# Side-chain preferences at a helical face of a UPF0175 protein

A tryptophan, with its broad indole ring, is the most distinctive residue of the site examined here, a largely helical face of a UPF0175 family protein from Methanosarcinales. The binder was a helical miniprotein of 81 residues.

Target sequence: METVTTRLSENEISKLDWLARFHHTNRSQILRKVIDEGLEEELIEQALHLYQNGEITLWKAAELAEKSLSRMMDEAHKRKIPHQYSVDDFLQDMETLERVE

Starting binder: SKKEMKKEHKKLMKRTKKAVKKGDEKELKKIAIDFEKLAKDIEDEEARKQLLELVEKAKNGEGNIPFIFKQIILGFSKALN

This is the structural model for those sequences.
């Protein structure tokens, strides 16, 4: 574990301290929680951005964000990102899978 | 056993292909229930968890149904090999 330093505004510090008091914990624990949640959200956002642009599959997006495919489907739905996969795509994939097996 | 699970998986694949082609939502929900029963016997906890999450979406008709069933079928192929 390494130390990283940054500067926070007085407003940000006040919010962190208020939350720490409310949850009976310290500023450092609240900050860690917020950073972890923020990183999670940012990874999901960037992975879905790449998916929406057609650069990667949804499966690859789930891998990049370290989430299950089911979770990434939910996140894409929340963001109204269209899911382009037809019945014909499915039937073609099943034919391919049957030939390999 | 894995051999019996592979046979059931193959039967479910064939049922799924037919139901998706016909757009048979009622049959697809029945198929999802059968995939759920099969998934509960998967020994790999992470694989089992991911499969059950996908099966729940299939049972509820949530999302892109052909894609969900593709992922269920592939997930079983991976878990059983």
């Amino acid at each position: 574990m390494e130390t990283v330093t940054t500067r926070l505004s007085e407003n940000e510090i006040s919010k962190l301290d208020w939350l720490a008091r409310f949850h009976h914990t310290n500023r450092s624990q609240i900050l860690r929680k917020v950073i972890d949640e923020g990183l999670e959200e940012e990874l999901i956002e960037q992975a879905l951005h790449l998916y929406q642009n057609g650069e990667i599959t949804l499966w690859k997006a789930a891998e990049l964000a370290e989430k299950s495919l089911s979770r990434m489907m939910d996140e894409a739905h929340k963001r109204k990102i269209p899911h382009q996969y037809s019945v014909d795509d499915f039937l073609q994939d099943m034919e391919t899978l049957e030939r390999v097996e | 056993s894995k051999k019996e699970m592979k046979k059931e998986h193959k039967k479910l694949m064939k049922r799924t292909k037919k139901a998706v082609k016909k757009g048979d939502e009622k049959e697809l929900k029945k198929i999802a229930i059968d995939f759920e029963k099969l998934a509960k016997d998967i020994e790999d906890e992470e694989a089992r968890k991911q499969l059950l999450e996908l099966v729940e979406k299939a049972k509820n008709g949530e999302g892109n149904i052909p894609f969900i069933f593709k992922q269920i079928i592939l997930g079983f192929s991976k878990a059983l090999n």

Nothing was measured in a laboratory: every structure and every effect on binding was computed. Each mutant was made from the incumbent, the best design up to that point, and compared with it. Substitutions always refer to the binder.

## Helix 4 and its flanking helices

The pair F69W and Q71N, both in helix 4, left predicted affinity about the same, and neither was kept. Tryptophan rested on target F90, which phenylalanine had only grazed, while asparagine met target L69 as glutamine had. Small contact gains and losses elsewhere may have cancelled out.

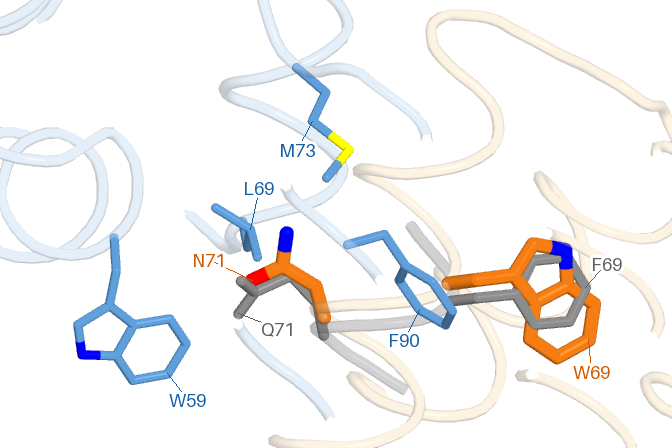
Q71N and F69W near target W59, L69, M73 and F90, with old side chains in gray, new ones in orange and target residues in blue. The close-ups each come from a single predicted structure, whose polar contacts are dashed; the description keeps to bonds found in a majority of the models.

Combining K17R in helix 1 with F67K in helix 4 was expected to reduce affinity. Binder K17 had lain against target L91 and formed a salt bridge with E98, and binder F67 had covered target L58, M73, H83 and Y85. The rejected mutant could not be placed reliably, so its contacts were unknown, although a charged lysine would seem ill suited to that largely nonpolar patch.

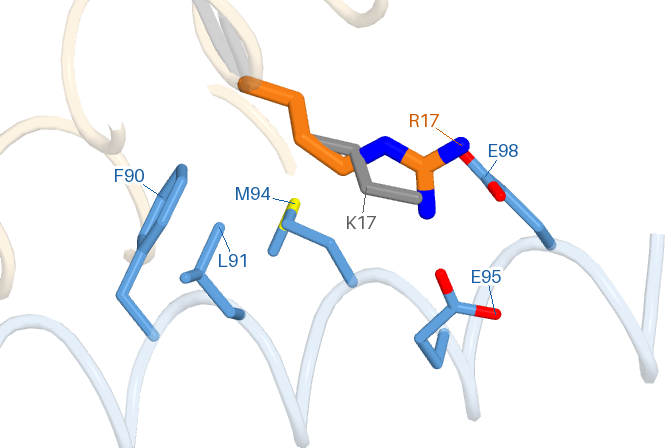
K17R, overlaid on the earlier design's pose, with target F90, L91, M94, E95 and E98.

With K57P in helix 3 and L74K in helix 4, predicted affinity decreased. No dependable complex emerged, and the mutant was dropped. Proline removed the charge that had paired with target D74 and may have disturbed the helix, while lysine replaced a leucine that had rested on target L97. Either could have been responsible.

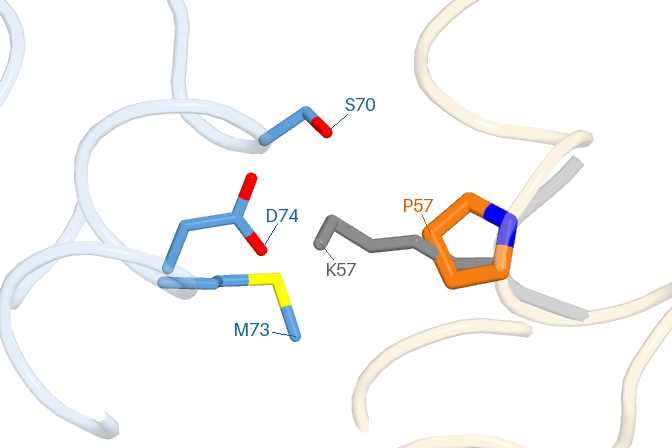
K57P, superimposed on the earlier design's pose, beside target S70, M73 and D74.

Q71F and L74F together were expected to enhance affinity, and this mutant became the incumbent. In helix 4, glutamine 71 had reached only target L69, whereas phenylalanine also met L58, W59 and M73. Phenylalanine 74 kept leucine's contact with target L97 and added W59, D93 and M94. The rings probably filled the hydrophobic surface around the tryptophan more completely, though their separate shares were unresolved.

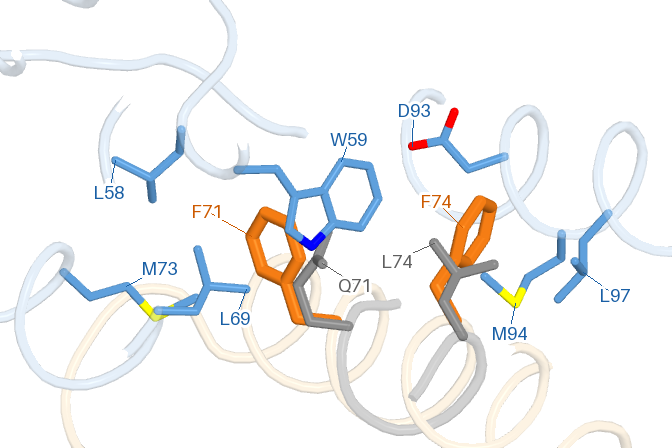
Q71F and L74F among target L58, W59, L69, M73, D93, M94 and L97.

## The edges of the interface

K17L and N64T, the latter in the loop before helix 4, made no appreciable difference to predicted affinity and were set aside. Leucine gave up the salt bridge to target E98 but kept L91 and M94 and added F90. Threonine lost asparagine's hydrogen bond to the backbone of target Y85. Neither polar interaction appeared indispensable, perhaps because nonpolar packing compensated.

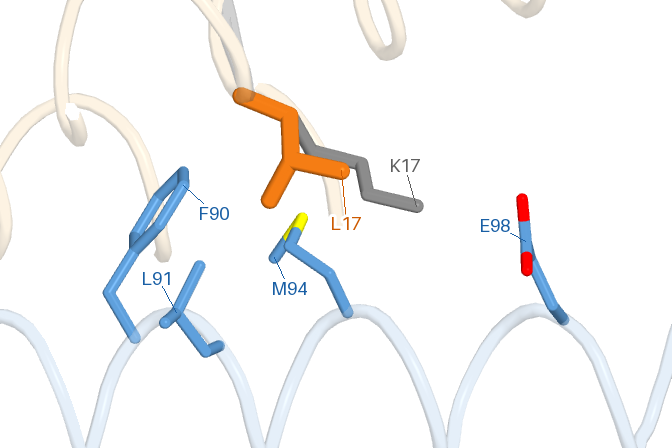
K17L with target F90, L91, M94 and E98.

Predicted affinity increased with L54I in helix 3 and G63L in the loop, and both were carried forward. Position 54 exchanged target S70 for L69 while staying on M73. Leucine 63 reached target M73 and H77, where glycine had made no lasting contact. Binder Q50 also gained a hydrogen bond to target W59, so the benefit may have come from a broader adjustment in packing.

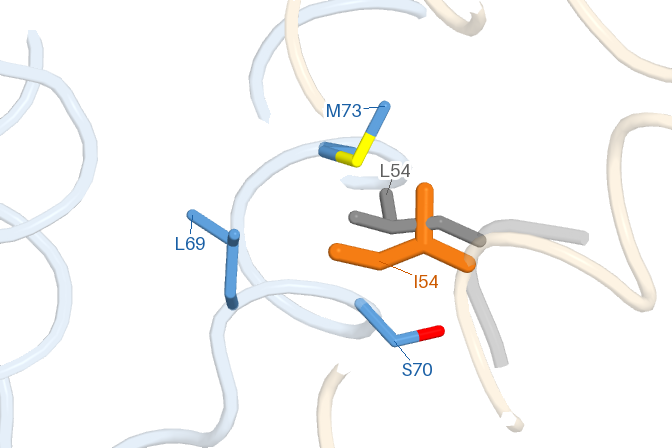
L54I beside target L69, S70 and M73.

The single substitution K21L, in helix 1, had essentially no effect on predicted affinity and was not retained. Lysine had lain along target L91, whereas leucine only brushed V87 and L91. Extra hydrophobicity apparently offered little where the side chain scarcely reached the target.

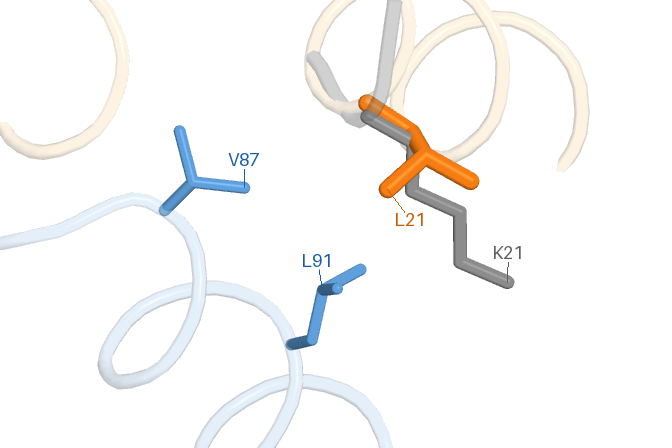
K21L near target V87 and L91.

## The surfaces around target W59 and F90

When P66D and F74L were introduced into helix 4, predicted affinity decreased sharply, and the incumbent stood. Proline had sat against the rings of target Y85 and F90, which aspartate hardly reached. Leucine 74 retained target W59 and L97 but lost D93 and M94. A charge beside aromatic surface and a smaller side chain at 74 were both plausible costs.

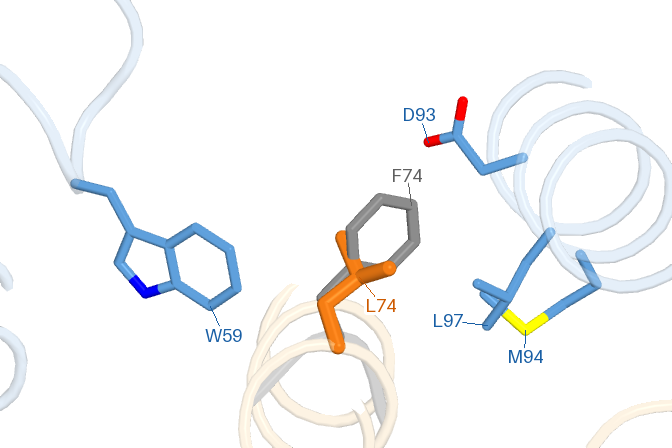
F74L with target W59, D93, M94 and L97.

K78R alone was expected to enhance affinity and entered the incumbent. Both lysine and arginine at this helix 4 position lay against target W59, so no new partner explained the gain. Arginine's flat, charged guanidinium group may simply have suited the indole ring better than lysine's amine.

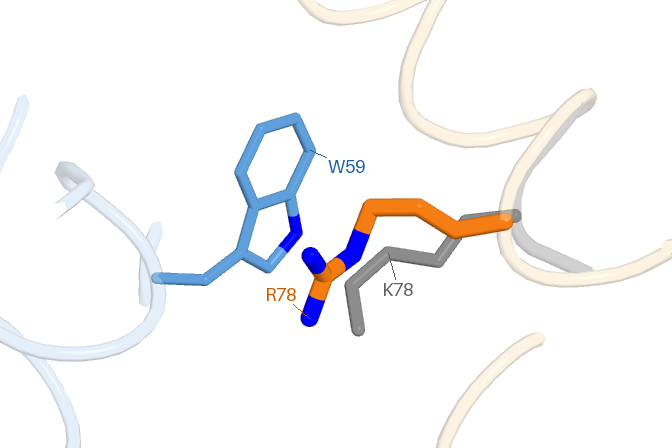
K78R beside target W59.

V20Y in helix 1, paired with E53T in helix 3, was expected to reduce affinity greatly and was discarded. Valine had fitted against target V87 and F90, while glutamate had only skimmed target S68 and S70. Tyrosine may have been too bulky, but the mutant's position on the target was too uncertain to tell.

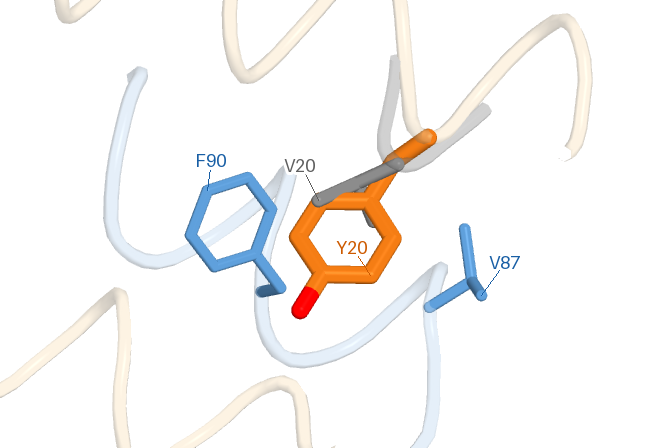
V20Y, overlaid on the earlier design's pose, with target V87 and F90.

With V20L by itself, predicted affinity held steady, and valine stayed. Leucine met the same target residues, V87 and F90, while binder P66 shifted from target F90 to S86 and V87. The position seemed to accept a modestly larger aliphatic group without profiting from it.

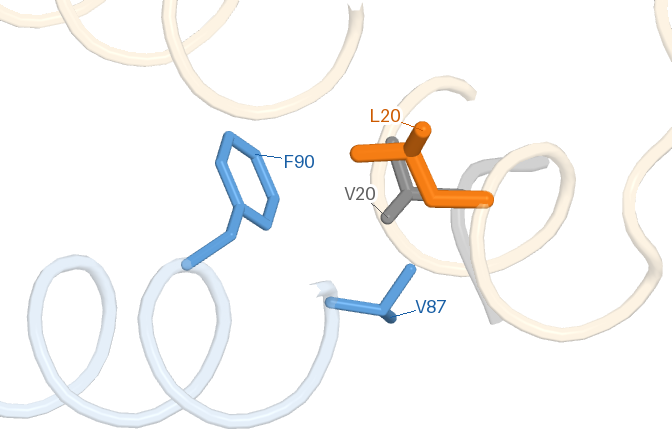
V20L against target V87 and F90.

The helix 4 substitutions K70M and G75Y brought a large decrease in predicted affinity and were abandoned. Lysine had stretched along target Y85 and F90 to a salt bridge with D93, which methionine could not form. Tyrosine added considerable bulk where glycine had lain at the edge of target W59. With no reliable arrangement of the complex, both explanations remained conjecture.

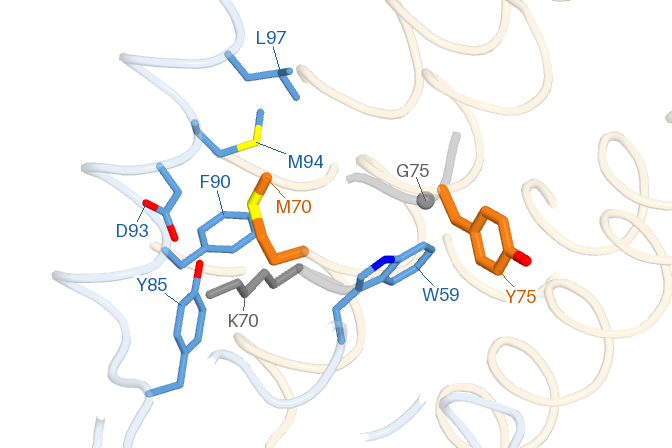
K70M and G75Y with target W59, Y85, F90, D93, M94 and L97.

## The loop and the neighbouring helices

N64K in the loop and I73L in helix 4 were expected to reduce affinity substantially, and neither survived. Lysine preserved the hydrogen bond to the backbone of target Y85, and leucine still met target F90 and M94. Those contacts did not explain the drop, although packing loosened nearby: binder F67, K70 and S77 lost target M73, F90 and L97, respectively.

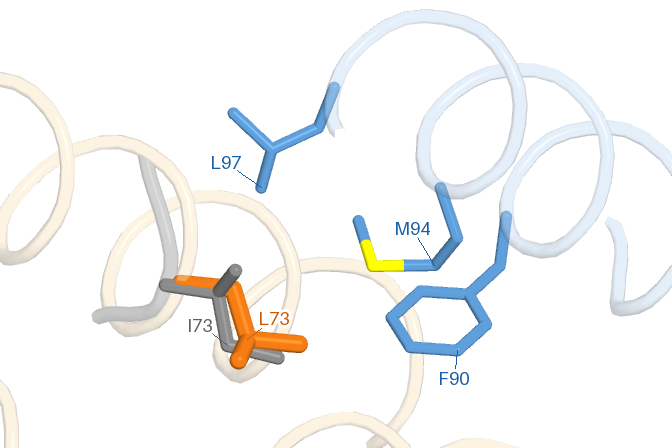
I73L with target F90, M94 and L97.

For K17R with N64R, predicted affinity decreased steeply, leaving the incumbent in place. Arginine 17 kept target L91 and the E98 salt bridge but lost M94. Arginine 64 hydrogen-bonded to the backbone of target I81 and P82 instead of Y85. Both mutants with a long, basic residue at 64 had thus fared badly, suggesting a poor fit in the loop, though neither isolated it.

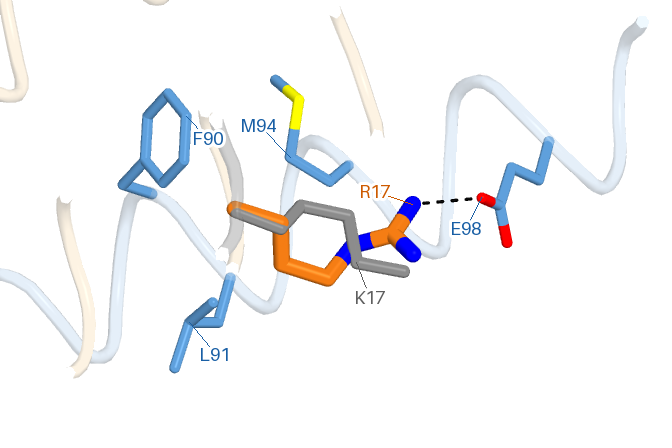
K17R near target F90, L91, M94 and E98.

The reversions I54L and R78K were expected to reduce affinity and were not adopted. Leucine added target S70 to the L69 and M73 contacts, but lysine no longer held steadily to target W59, and binder Q50 lost its hydrogen bond to that residue. The result agreed with the earlier advantage of arginine, without revealing the contribution of position 54.

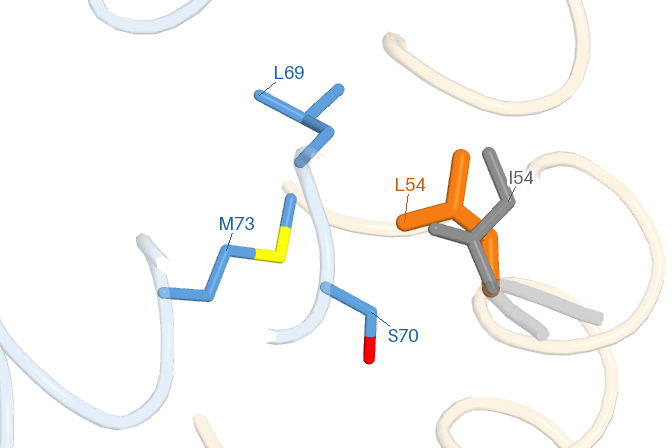
I54L beside target L69, S70 and M73.

M13I in helix 1 and L63G in the loop left predicted affinity nearly unchanged, so the incumbent remained. Methionine had lain against target M94 and E98, whereas the shorter isoleucine only skimmed M94 and L97. Glycine gave up most of leucine's contact with target M73 and H77. This tolerance argued against crediting leucine 63 alone with the earlier gain.

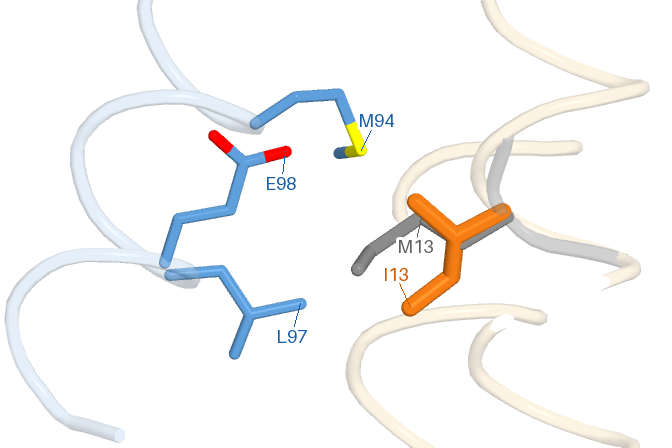
M13I near target M94, L97 and E98.

## Helix 4 against target W59 and M73

Under F71I and R78D, predicted affinity decreased, and the pair was rejected. Isoleucine kept target W59 and M73 but no longer reached L58. Aspartate, short and negative, made no stable contact where arginine had met target W59, and the hydrogen bond from binder Q50 disappeared. Poorer coverage around the tryptophan was a likely cause.

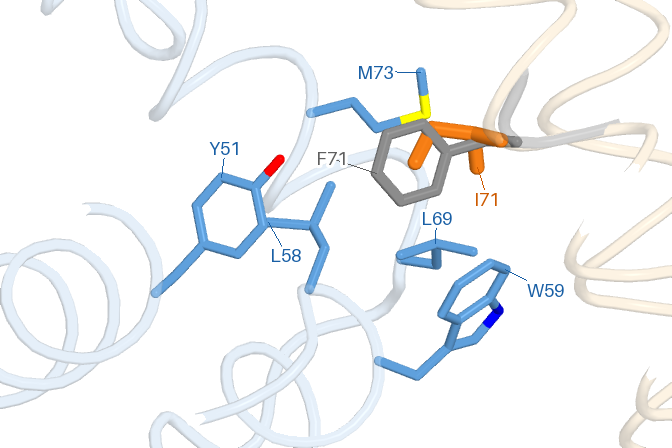
F71I among target Y51, L58, W59, L69 and M73.

K17D together with F67M was expected to reduce affinity severely and went no further. Aspartate kept only target M94, losing L91 and the salt bridge to the now like-charged E98. Methionine met target H83 and Y85 but left M73 and P82, which phenylalanine had covered. Since leucine had been tolerated at 17, the lost salt bridge alone seemed insufficient; the negative charge or the missing ring probably mattered.

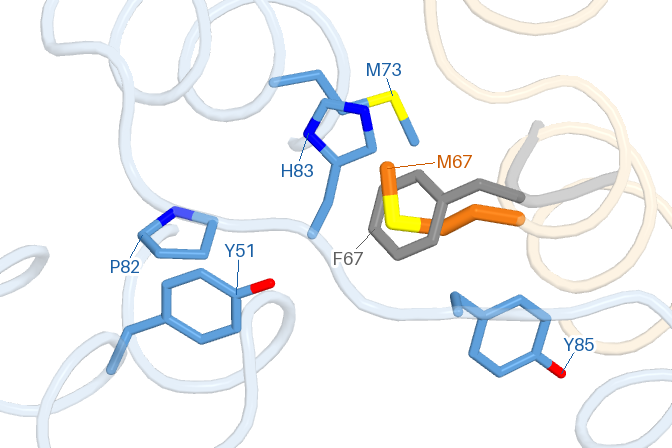
F67M with target Y51, M73, P82, H83 and Y85.

With V55I in helix 3 and I68V in helix 4, predicted affinity increased, and both were kept. Position 55 had no persistent target contact before or after, and valine 68 rested on target M73 as isoleucine had. The contacts left the gain unexplained; subtly altered packing within the binder was one possibility.

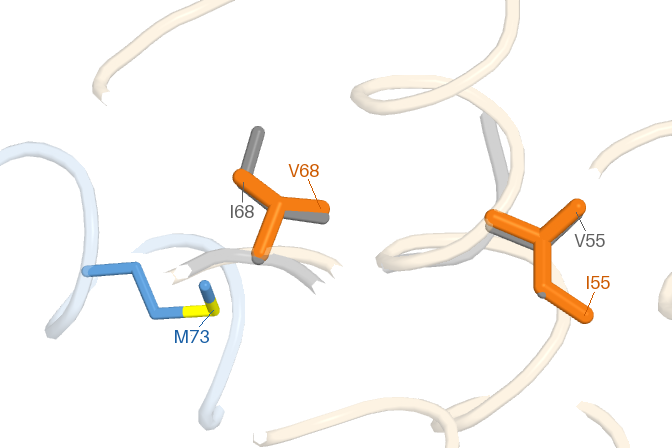
I68V and V55I, shown with target M73.

## The preferences of the site

That mutant was the best design overall, carrying L54I, V55I, G63L, I68V, Q71F, L74F and K78R. Its interface was modelled with confidence, and its predicted affinity was far above that of the starting binder.

Final binder: SKKEMKKEHKKLMKRTKKAVKKGDEKELKKIAIDFEKLAKDIEDEEARKQLLEIIEKAKNGELNIPFVFKFIIFGFSRALN

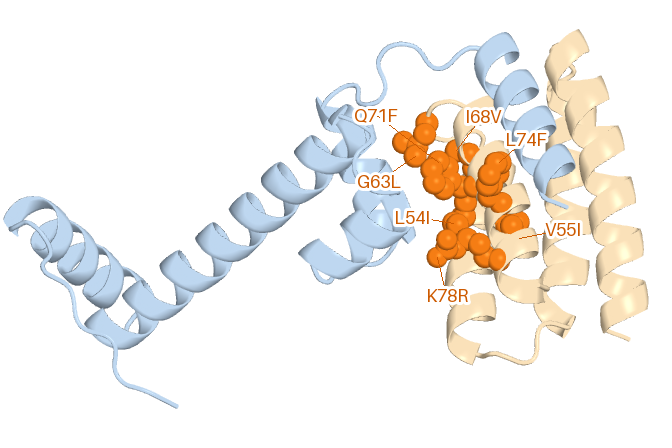
The whole final complex, with the target in pale blue, the binder in pale orange and side chains that differ from the start as orange spheres.

The predictions favored an interface carried by binder helix 4. Around target W59, they preferred phenylalanines at binder positions 71 and 74 and arginine at 78, the only gain traced to a single substitution; a hydrogen bond from binder Q50 accompanied the best designs. Toward target Y85 and F90, they supported keeping binder P66, the aromatic F67, the branched I73, and K70 with its salt bridge to target D93. Aliphatic residues at binder 54 and 68 suited target M73, and binder K57 complemented target D74. At the margins, position 20 accepted valine or leucine, and 17 lysine or leucine.

The computed results argued against charges at binder 66, 67 or 74, acidic residues at 17 or 78, arginine at 17, long basic residues at 64, tyrosine at 20 or 75, proline at 57, and smaller replacements for the interface phenylalanines. Each of these warnings came from paired substitutions and therefore remained provisional.